A helical surface rich in alanine offers a binder little to grip: its side chains are short, and its backbone polar groups are largely occupied within the helices. The site considered here, on a DUF302 domain-containing protein from Hyphomicrobiales, is such a surface, with a methionine, a leucine and several charged residues among the alanines. The binder is a 67-residue minibinder. All structures, and all verdicts on whether binding rises, falls or holds, come from computation rather than measurement.

Target sequence: MKRFLTALSILAVSTVLGHASGENWIIKDTKSPVAETVQKLVAAIEMAGSKVFATIDHAAGAKTVGSDLEPMVLVIFGNPKVGTPMLEADRHVGIDLPVRVLVWDEDGKTHIGYEDPQSMKTMYGLDGAEGSLSALSGALEKLTTAAAQ

Starting binder sequence: GEEEITKEAEKMIEEYEDVFLFVFEKNGEEFRKENGLEGLTEEELLDKYYDYMLEKLKEIIKEKRQQ

Here is the predicted structure of the unmutated complex.
């Protein structure tokens, strides 16, 4: 009885805790190093008519405090045509827009990833903005695929 | 020069053709409506959208070179 209750409790708790953040990521391997992958991502974003608001070099930031972090760049971008209907549906989504894409090295491999925008359905009242959420998801998939090649 | 900027913008569309076609798929009908292009075939509309995108990219390249 104790072993079955413990296993069930651990599984239930682990499932809830394991769902919190790491399960909502979409990650691809890239063929290029971080710097080139970021250049490709920025070009794809601009090609799509979206705006890059910021490029944040986390490794450069880490260096100012004495850490040799592997290459890691955050790209923040958006398009008000896509984002505005979501903001109109629930102003709180403004903490999660514009979207973010991360490009990083890990153990000699380069990755590109982002939080799956579909997770926003559980956090915000996006009734009436489902088309914008779908457009955002499709754009992120297309742009990161282009950058990863 | 203007010719060099145009060539750079054209190269971007060629290199990111899949992104361009995706954006046209998503925005093309709105573009048709906003520009009074209801009489165009899909192929003719795509040609107009290409020219539109080319001019937008040229503006981006010019702005970047001025910074």
């Amino acid at each position: 009885m104790k072993r079955f209750l413990t296993a069930l409790s651990i599984l239930a708790v682990s499932t809830v805790l394991g769902h919190a953040s790491g399960e909502n990521w979409i990650i691809k391997d890239t063929k290029s190093p971080v710097a080139e992958t970021v250049q490709k991502l920025v070009a794809a974003i601009e090609m799509a008519g979206s705006k890059v608001f910021a490029t944040i070099d986390h490794a450069a930031g880490a260096k100012t405090v004495g850490s040799d972090l592997e290459p890691m760049v955050l790209v923040i971008f958006g398009n008000p045509k896509v984002g505005t209907p979501m903001l109109e549906a629930d102003r709180h989504v403004g903490i999660d827009l514009p979207v973010r894409v991360l490009v990083w090295d890990e153990d000699g491999k380069t990755h590109i990833g982002y939080e799956d925008p579909q997770s926003m359905k559980t956090m915000y009242g996006l009734d009436g903005a489902e088309g914008s959420l779908s457009a955002l998801s499709g754009a992120l998939e297309k742009l990161t695929t282009a950058a990863a090649q | 020069g203007e010719e060099e900027i145009t060539k750079e913008a054209e190269k971007m569309i060629e290199e990111y053709e899949d992104v361009f076609l995706f954006v046209f798929e998503k925005n093309g009908e709105e573009f048709r409506k906003e520009n009074g292009l209801e009489g165009l075939t899909e192929e003719e509309l795509l040609d107009k959208y290409y020219d539109y995108m080319l001019e937008k990219l040229k503006e981006i390249i010019k702005e970047k070179r001025q910074q």

Initially, the binder's first helix lies against the target stretch from K40 to A48 and also reaches G138, A139, K142, L143, A146 and K81. Its second helix meets target E46 and M47. Each round alters the template, meaning the best design so far, and is compared with it. Replacements always refer to the binder.

Round 1 makes M53K in the second helix, where the methionine packs against target M47. Predicted binding is improved, and the variant becomes the template. The lysine donates a hydrogen bond to the backbone of target M47. That residue lies near a helix end, where carbonyl groups tend to be accessible, so the gain probably comes from supplying a donor that methionine lacks.

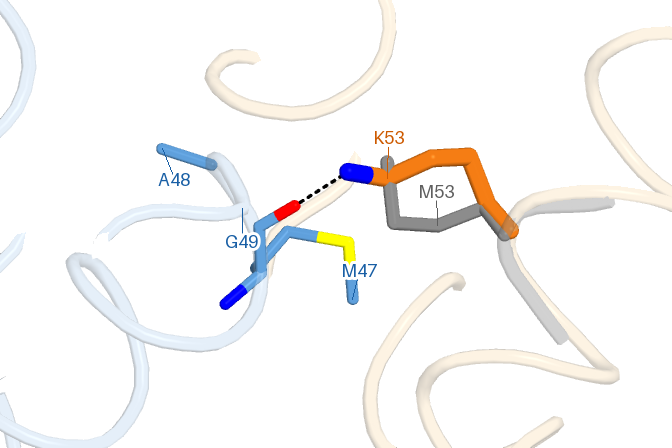
M53K beside target M47, A48 and G49, with the old side chain in gray, the new one in orange and target residues in blue. Throughout, dashed lines are the polar contacts of just the one model drawn; the text goes by what most predictions agree on, which may be fewer bonds.

Round 2 combines K7E+Y16F+F22Y+L46E. Binder K7 and L46 have no steady target contact, while Y16 rests on target A43, A44 and M47, and F22 on target G138, A139 and K142. The set is predicted to diminish binding sharply and is discarded. No reliable pose emerges, and the loss cannot be assigned to any one replacement.

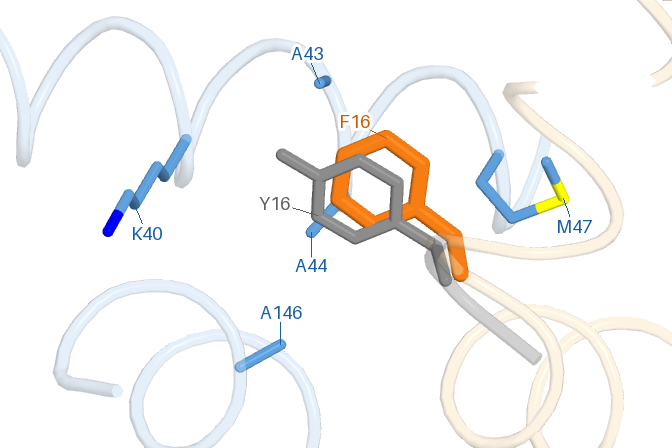
Y16F, overlaid on the template's pose, with target K40, A43, A44, M47 and A146.

Round 3 tests F22Y alone, at the first-helix ring that covers target G138, A139 and K142. This is predicted to be beneficial and is carried forward. Tyrosine keeps the packing and adds a hydrogen bond to the backbone of target A139, which plausibly explains the gain. F22Y by itself is therefore unlikely to account for round 2.

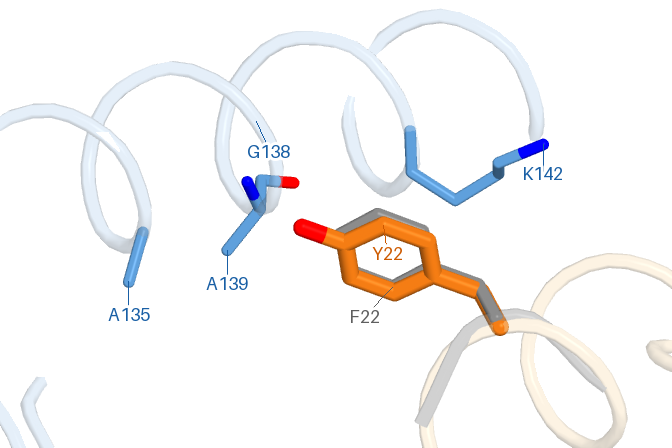
F22Y with target A135, G138, A139 and K142.

Round 4 introduces L46F at a second-helix position with no lasting target contact. Predicted binding is essentially unchanged, and the template stays. The phenylalanine also remains off the interface, which fits the result, although binder Y16 now touches target K40.

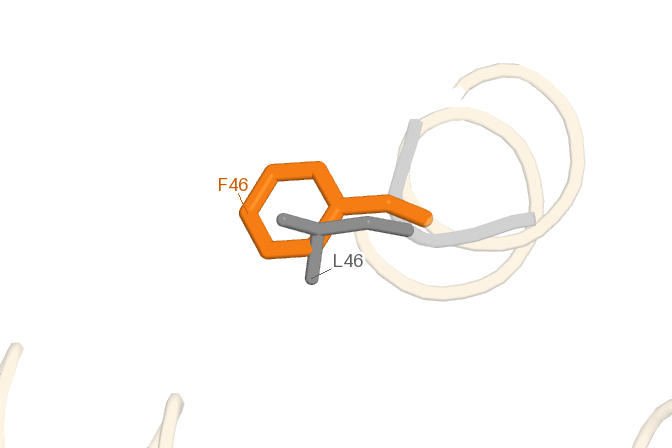
L46F, with no target residue near enough to be drawn.

Round 5 makes Y16L, replacing the first-helix ring that spans target A43, A44 and M47. Predicted binding is greatly reduced, so the tyrosine is kept. The variant cannot be placed on the target with confidence. A broad ring probably covers the low alanine surface in a way that a shorter, branched side chain cannot.

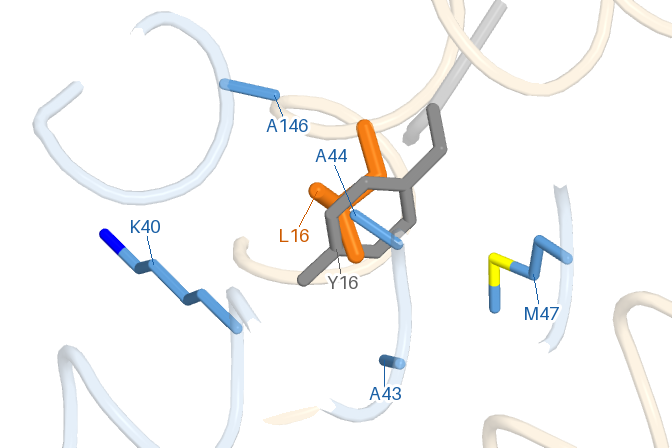
Y16L with target K40, A43, A44, M47 and A146.

Round 6 places T41D in a binder loop, where the threonine does not engage the target. The replacement is predicted to be neutral and is not adopted. Aspartate finds no partner on the target either, so its charge apparently matters little here.

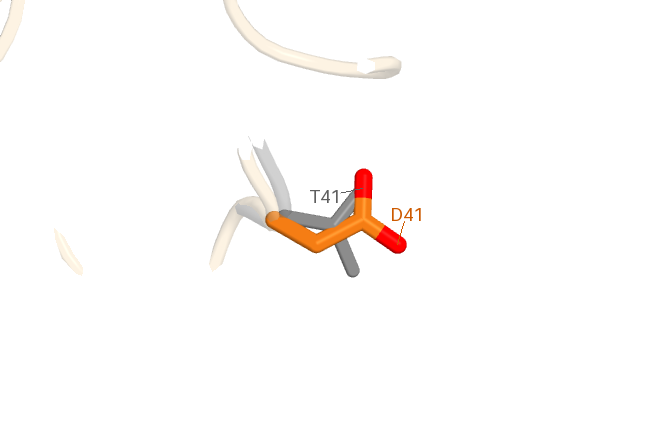
T41D, with the old binder overlaid on the new pose and no target residue close by.

Round 7 applies E30T to a first-helix glutamate that forms a salt bridge with target K81. Predicted binding stays about level, and the template retains E30. Threonine loses the bridge and makes no steady contact in its place. The ion pair seems to contribute little, as is common for charges exposed to water.

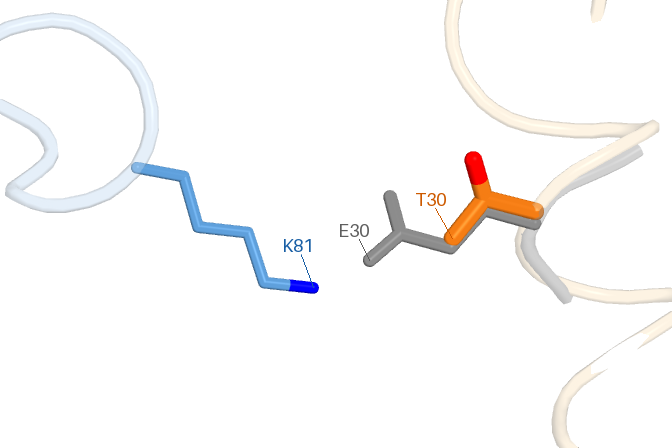
E30T with target K81.

Round 8 makes I13Y in the first helix, where isoleucine packs against target M47. The replacement is predicted to be strongly deleterious and is dropped. Tyrosine still touches that methionine, and binder Y22 gains a hydrogen bond to the backbone of target A135. However, binder K53 loses its hydrogen bond to target M47, and binder L57 loses its packing there. The larger ring likely crowds the second helix away from the methionine.

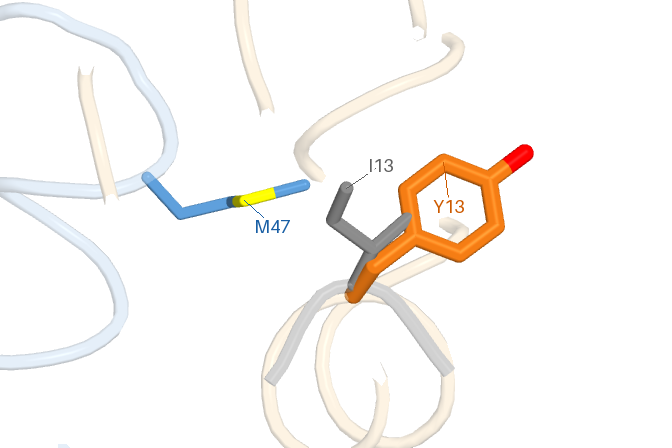
I13Y with target M47.

Round 9 combines D18E+Y22A+E30R+K53R. Binder D18 only grazes target K142, and Y22 covers target G138, A139 and K142 while hydrogen bonding to A139. Binder E30 pairs with target K81, and K53 bonds to the backbone of target M47. Predicted binding falls steeply, and none is retained. In the binder, E18 has no steady contact, A22 touches only target K142, and R30 brings a like charge near target K81. Binder R53 does bond to the backbone of target E46 and M47. Lost ring packing and charge repulsion are plausible causes, but their effects are not separated.

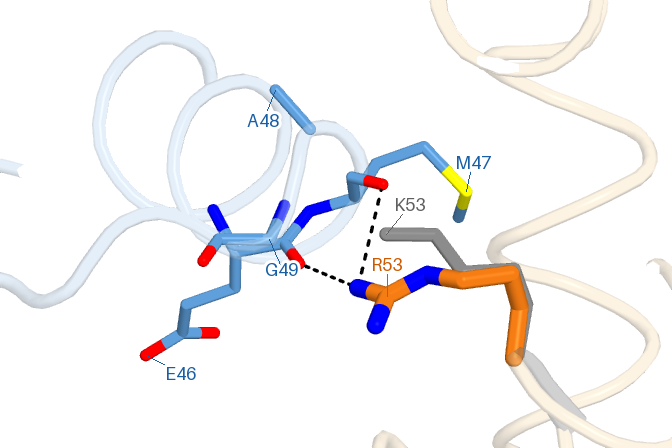
K53R, with the old binder overlaid on the new pose, beside target E46, M47, A48 and G49.

Round 10 tests V23L at a first-helix valine resting on target A48. It is predicted to diminish binding substantially, leaving the template as it is. Leucine still meets target A48, and binder Y16 gains a hydrogen bond to the backbone of target K40. Yet binder V19 loses contact with target A48, and binder I60 with target E46. The longer side chain may prop apart surfaces that otherwise fit closely.

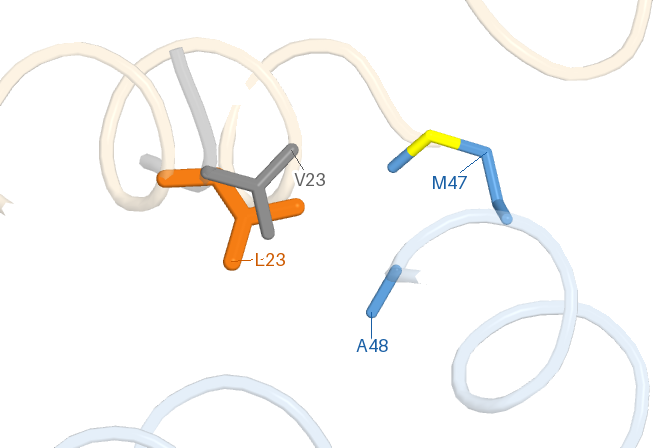
V23L with target M47 and A48.

Round 11 makes K53M, exchanging the lysine bonded to the backbone of target M47 for the original residue. Predicted binding is greatly reduced, and lysine stays. Methionine packs against target M47 without the hydrogen bond, which supports the interpretation of round 1.

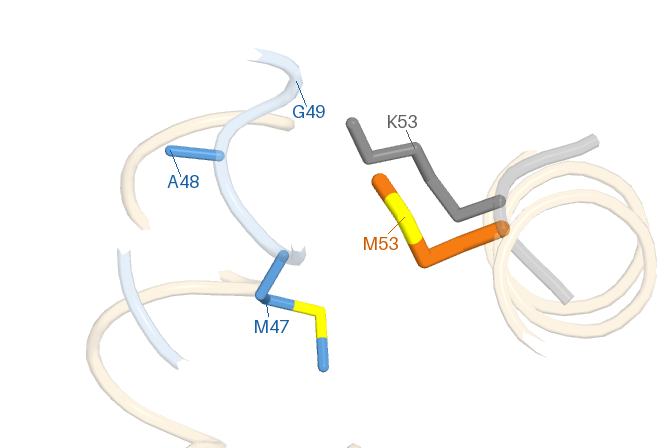
K53M with target M47, A48 and G49.

Round 12 combines F20Y+V23T+G28K+G39D. Binder F20 packs against target M47 and V23 against target A48, while G28 in the first helix and G39 in a loop have no steady target contact. The set is predicted to boost binding and becomes the template. Binder Y20 and T23 keep their predecessors' partners, and K28 and D39 remain off the interface. Elsewhere, binder Y16 gains packing on target K40 and V19 on target A44, while Y22 loses its hydrogen bond to target A139. Slightly altered seating or a steadier binder fold could explain the gain, but no single replacement can be credited.

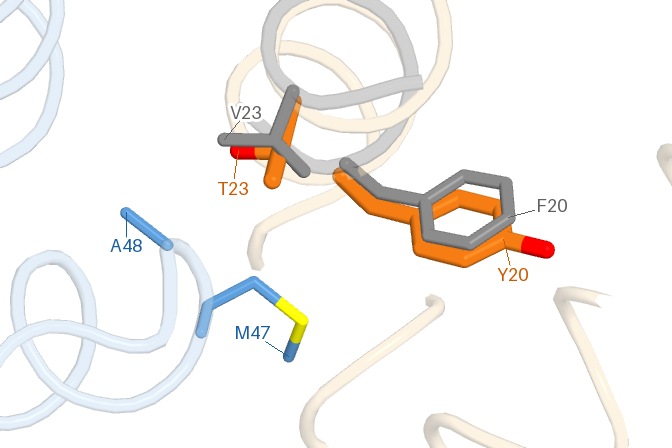
V23T and F20Y with target M47 and A48.

Round 13 introduces Y22E+E30D+E34R+K64R. Binder Y22 now packs against target K142, E30 and E34 form salt bridges with target K81, and K64 pairs with target E46. The combination is predicted to be strongly deleterious and is set aside. Binder E22 packs and pairs with target K142, and R64 keeps the bridge to target E46. Binder D30 and R34 both lose target K81, however, and V19 loses target A44 and L143. The new ion pair apparently cannot offset these losses, whose individual weights are unknown.

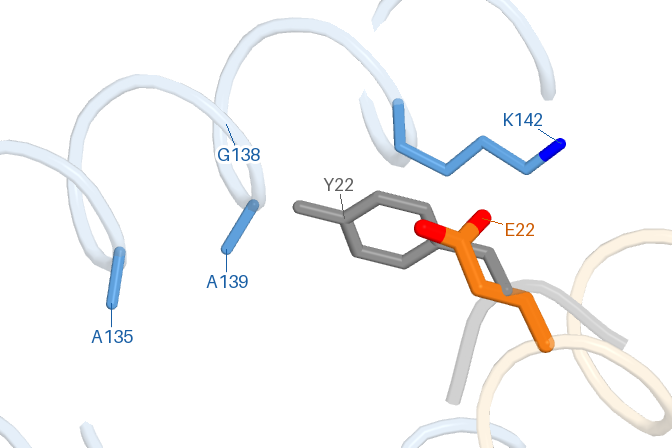
Y22E with target A135, G138, A139 and K142.

Round 14 applies I13Y to the current template, in which the isoleucine still touches target M47. Predicted binding drops sharply, so I13 is kept. This time no dependable pose is obtained, consistent with the crowding inferred in round 8.

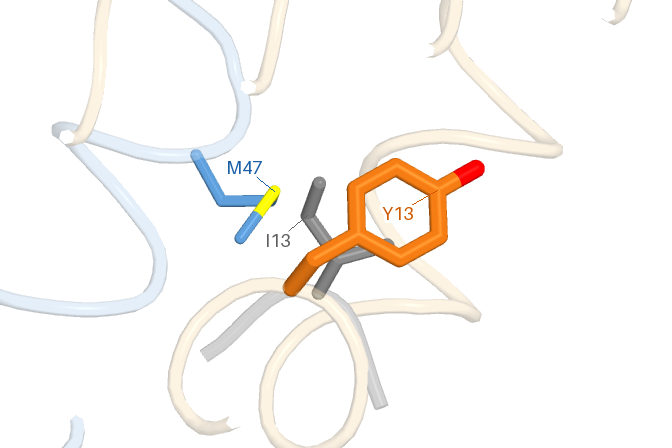
I13Y, overlaid on the template's pose, with target M47.

Round 15 combines Y16I+V19I+E30M+L57Q. Binder Y16 covers target K40, A43, A44 and M47, and V19 touches target A44, M47, A48 and L143. Binder E30 pairs with target K81, and L57 packs against target M47. The set is predicted to diminish binding severely and is not kept. The modelled complex is too uncertain to yield contacts. Removal of the ring at binder position 16 is a suspect, given round 5, but the other replacements may contribute.

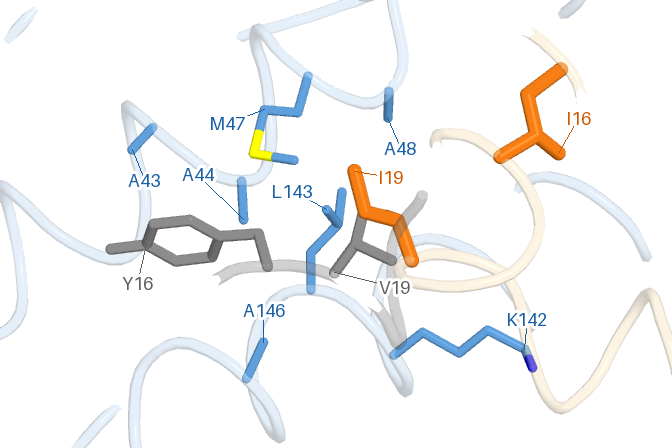
V19I and Y16I with target A43, A44, M47, A48, K142, L143 and A146.

Round 16 makes K53L, where lysine both packs against target M47 and bonds to its backbone. Predicted binding is much reduced, and the template stands. Leucine keeps only the packing, and binder V19 loses target L143. Binder D18 gains a salt bridge with target K142 and L57 gains contact with target E46, but these appear not to compensate. As with methionine, the missing donor is the likely cause.

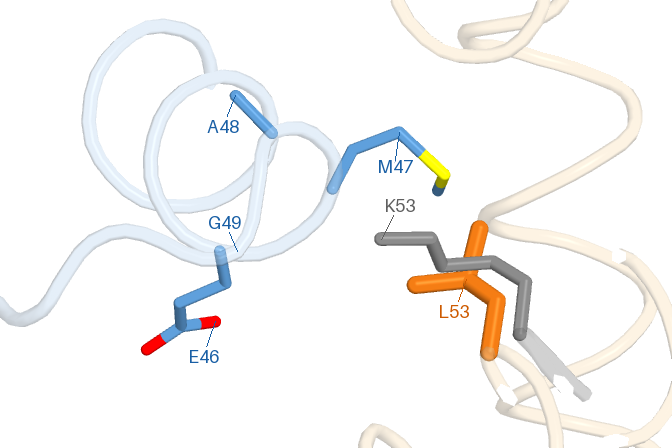
K53L with target E46, M47, A48 and G49.

The best design overall is that of round 12, carrying F20Y+F22Y+V23T+G28K+G39D+M53K. Its predicted binding is greatly improved over the start, and its interface is modelled with confidence.

Final binder sequence: GEEEITKEAEKMIEEYEDVYLYTFEKNKEEFRKENGLEDLTEEELLDKYYDYKLEKLKEIIKEKRQQ

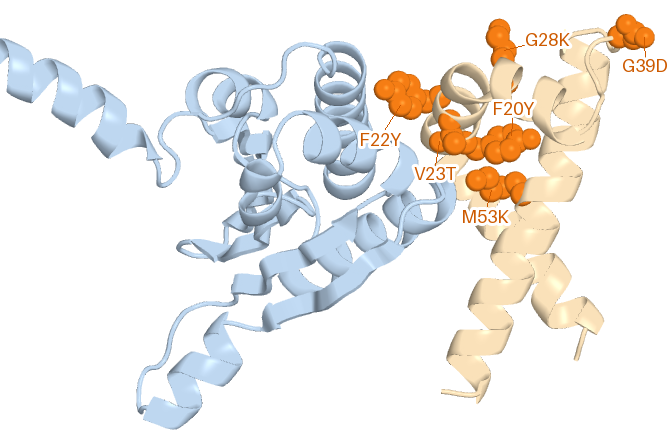
The final complex, with the target in pale blue, the binder in pale orange and side chains that differ from the start as orange spheres.

For this target, the predictions favor a close fit around its M47, provided by binder I13, Y16, V19, Y20, K53 and L57. Binder position 53 calls for a long hydrogen-bond donor that reaches that methionine's backbone. Lysine is the supported choice, since arginine appears only alongside other replacements. Tyrosine is favored at binder position 16, over the target's alanines, and at 22, against target K142, although the hydrogen bond from Y22 does not persist in the final model. Binder position 23, facing target A48, suits a compact valine or threonine.

Salt bridges to target K81 and E46 flank this core, but the one from binder E30 appears dispensable, and the noncontacting binder positions 41 and 46 tolerate the single replacements tried. The predictions argue against a bulky ring at binder position 13, leucine at 23, an aliphatic side chain at 16 and a purely hydrophobic one at 53. Less firmly, they also disfavor removing the ring at 22 or placing positive charge beside target K81.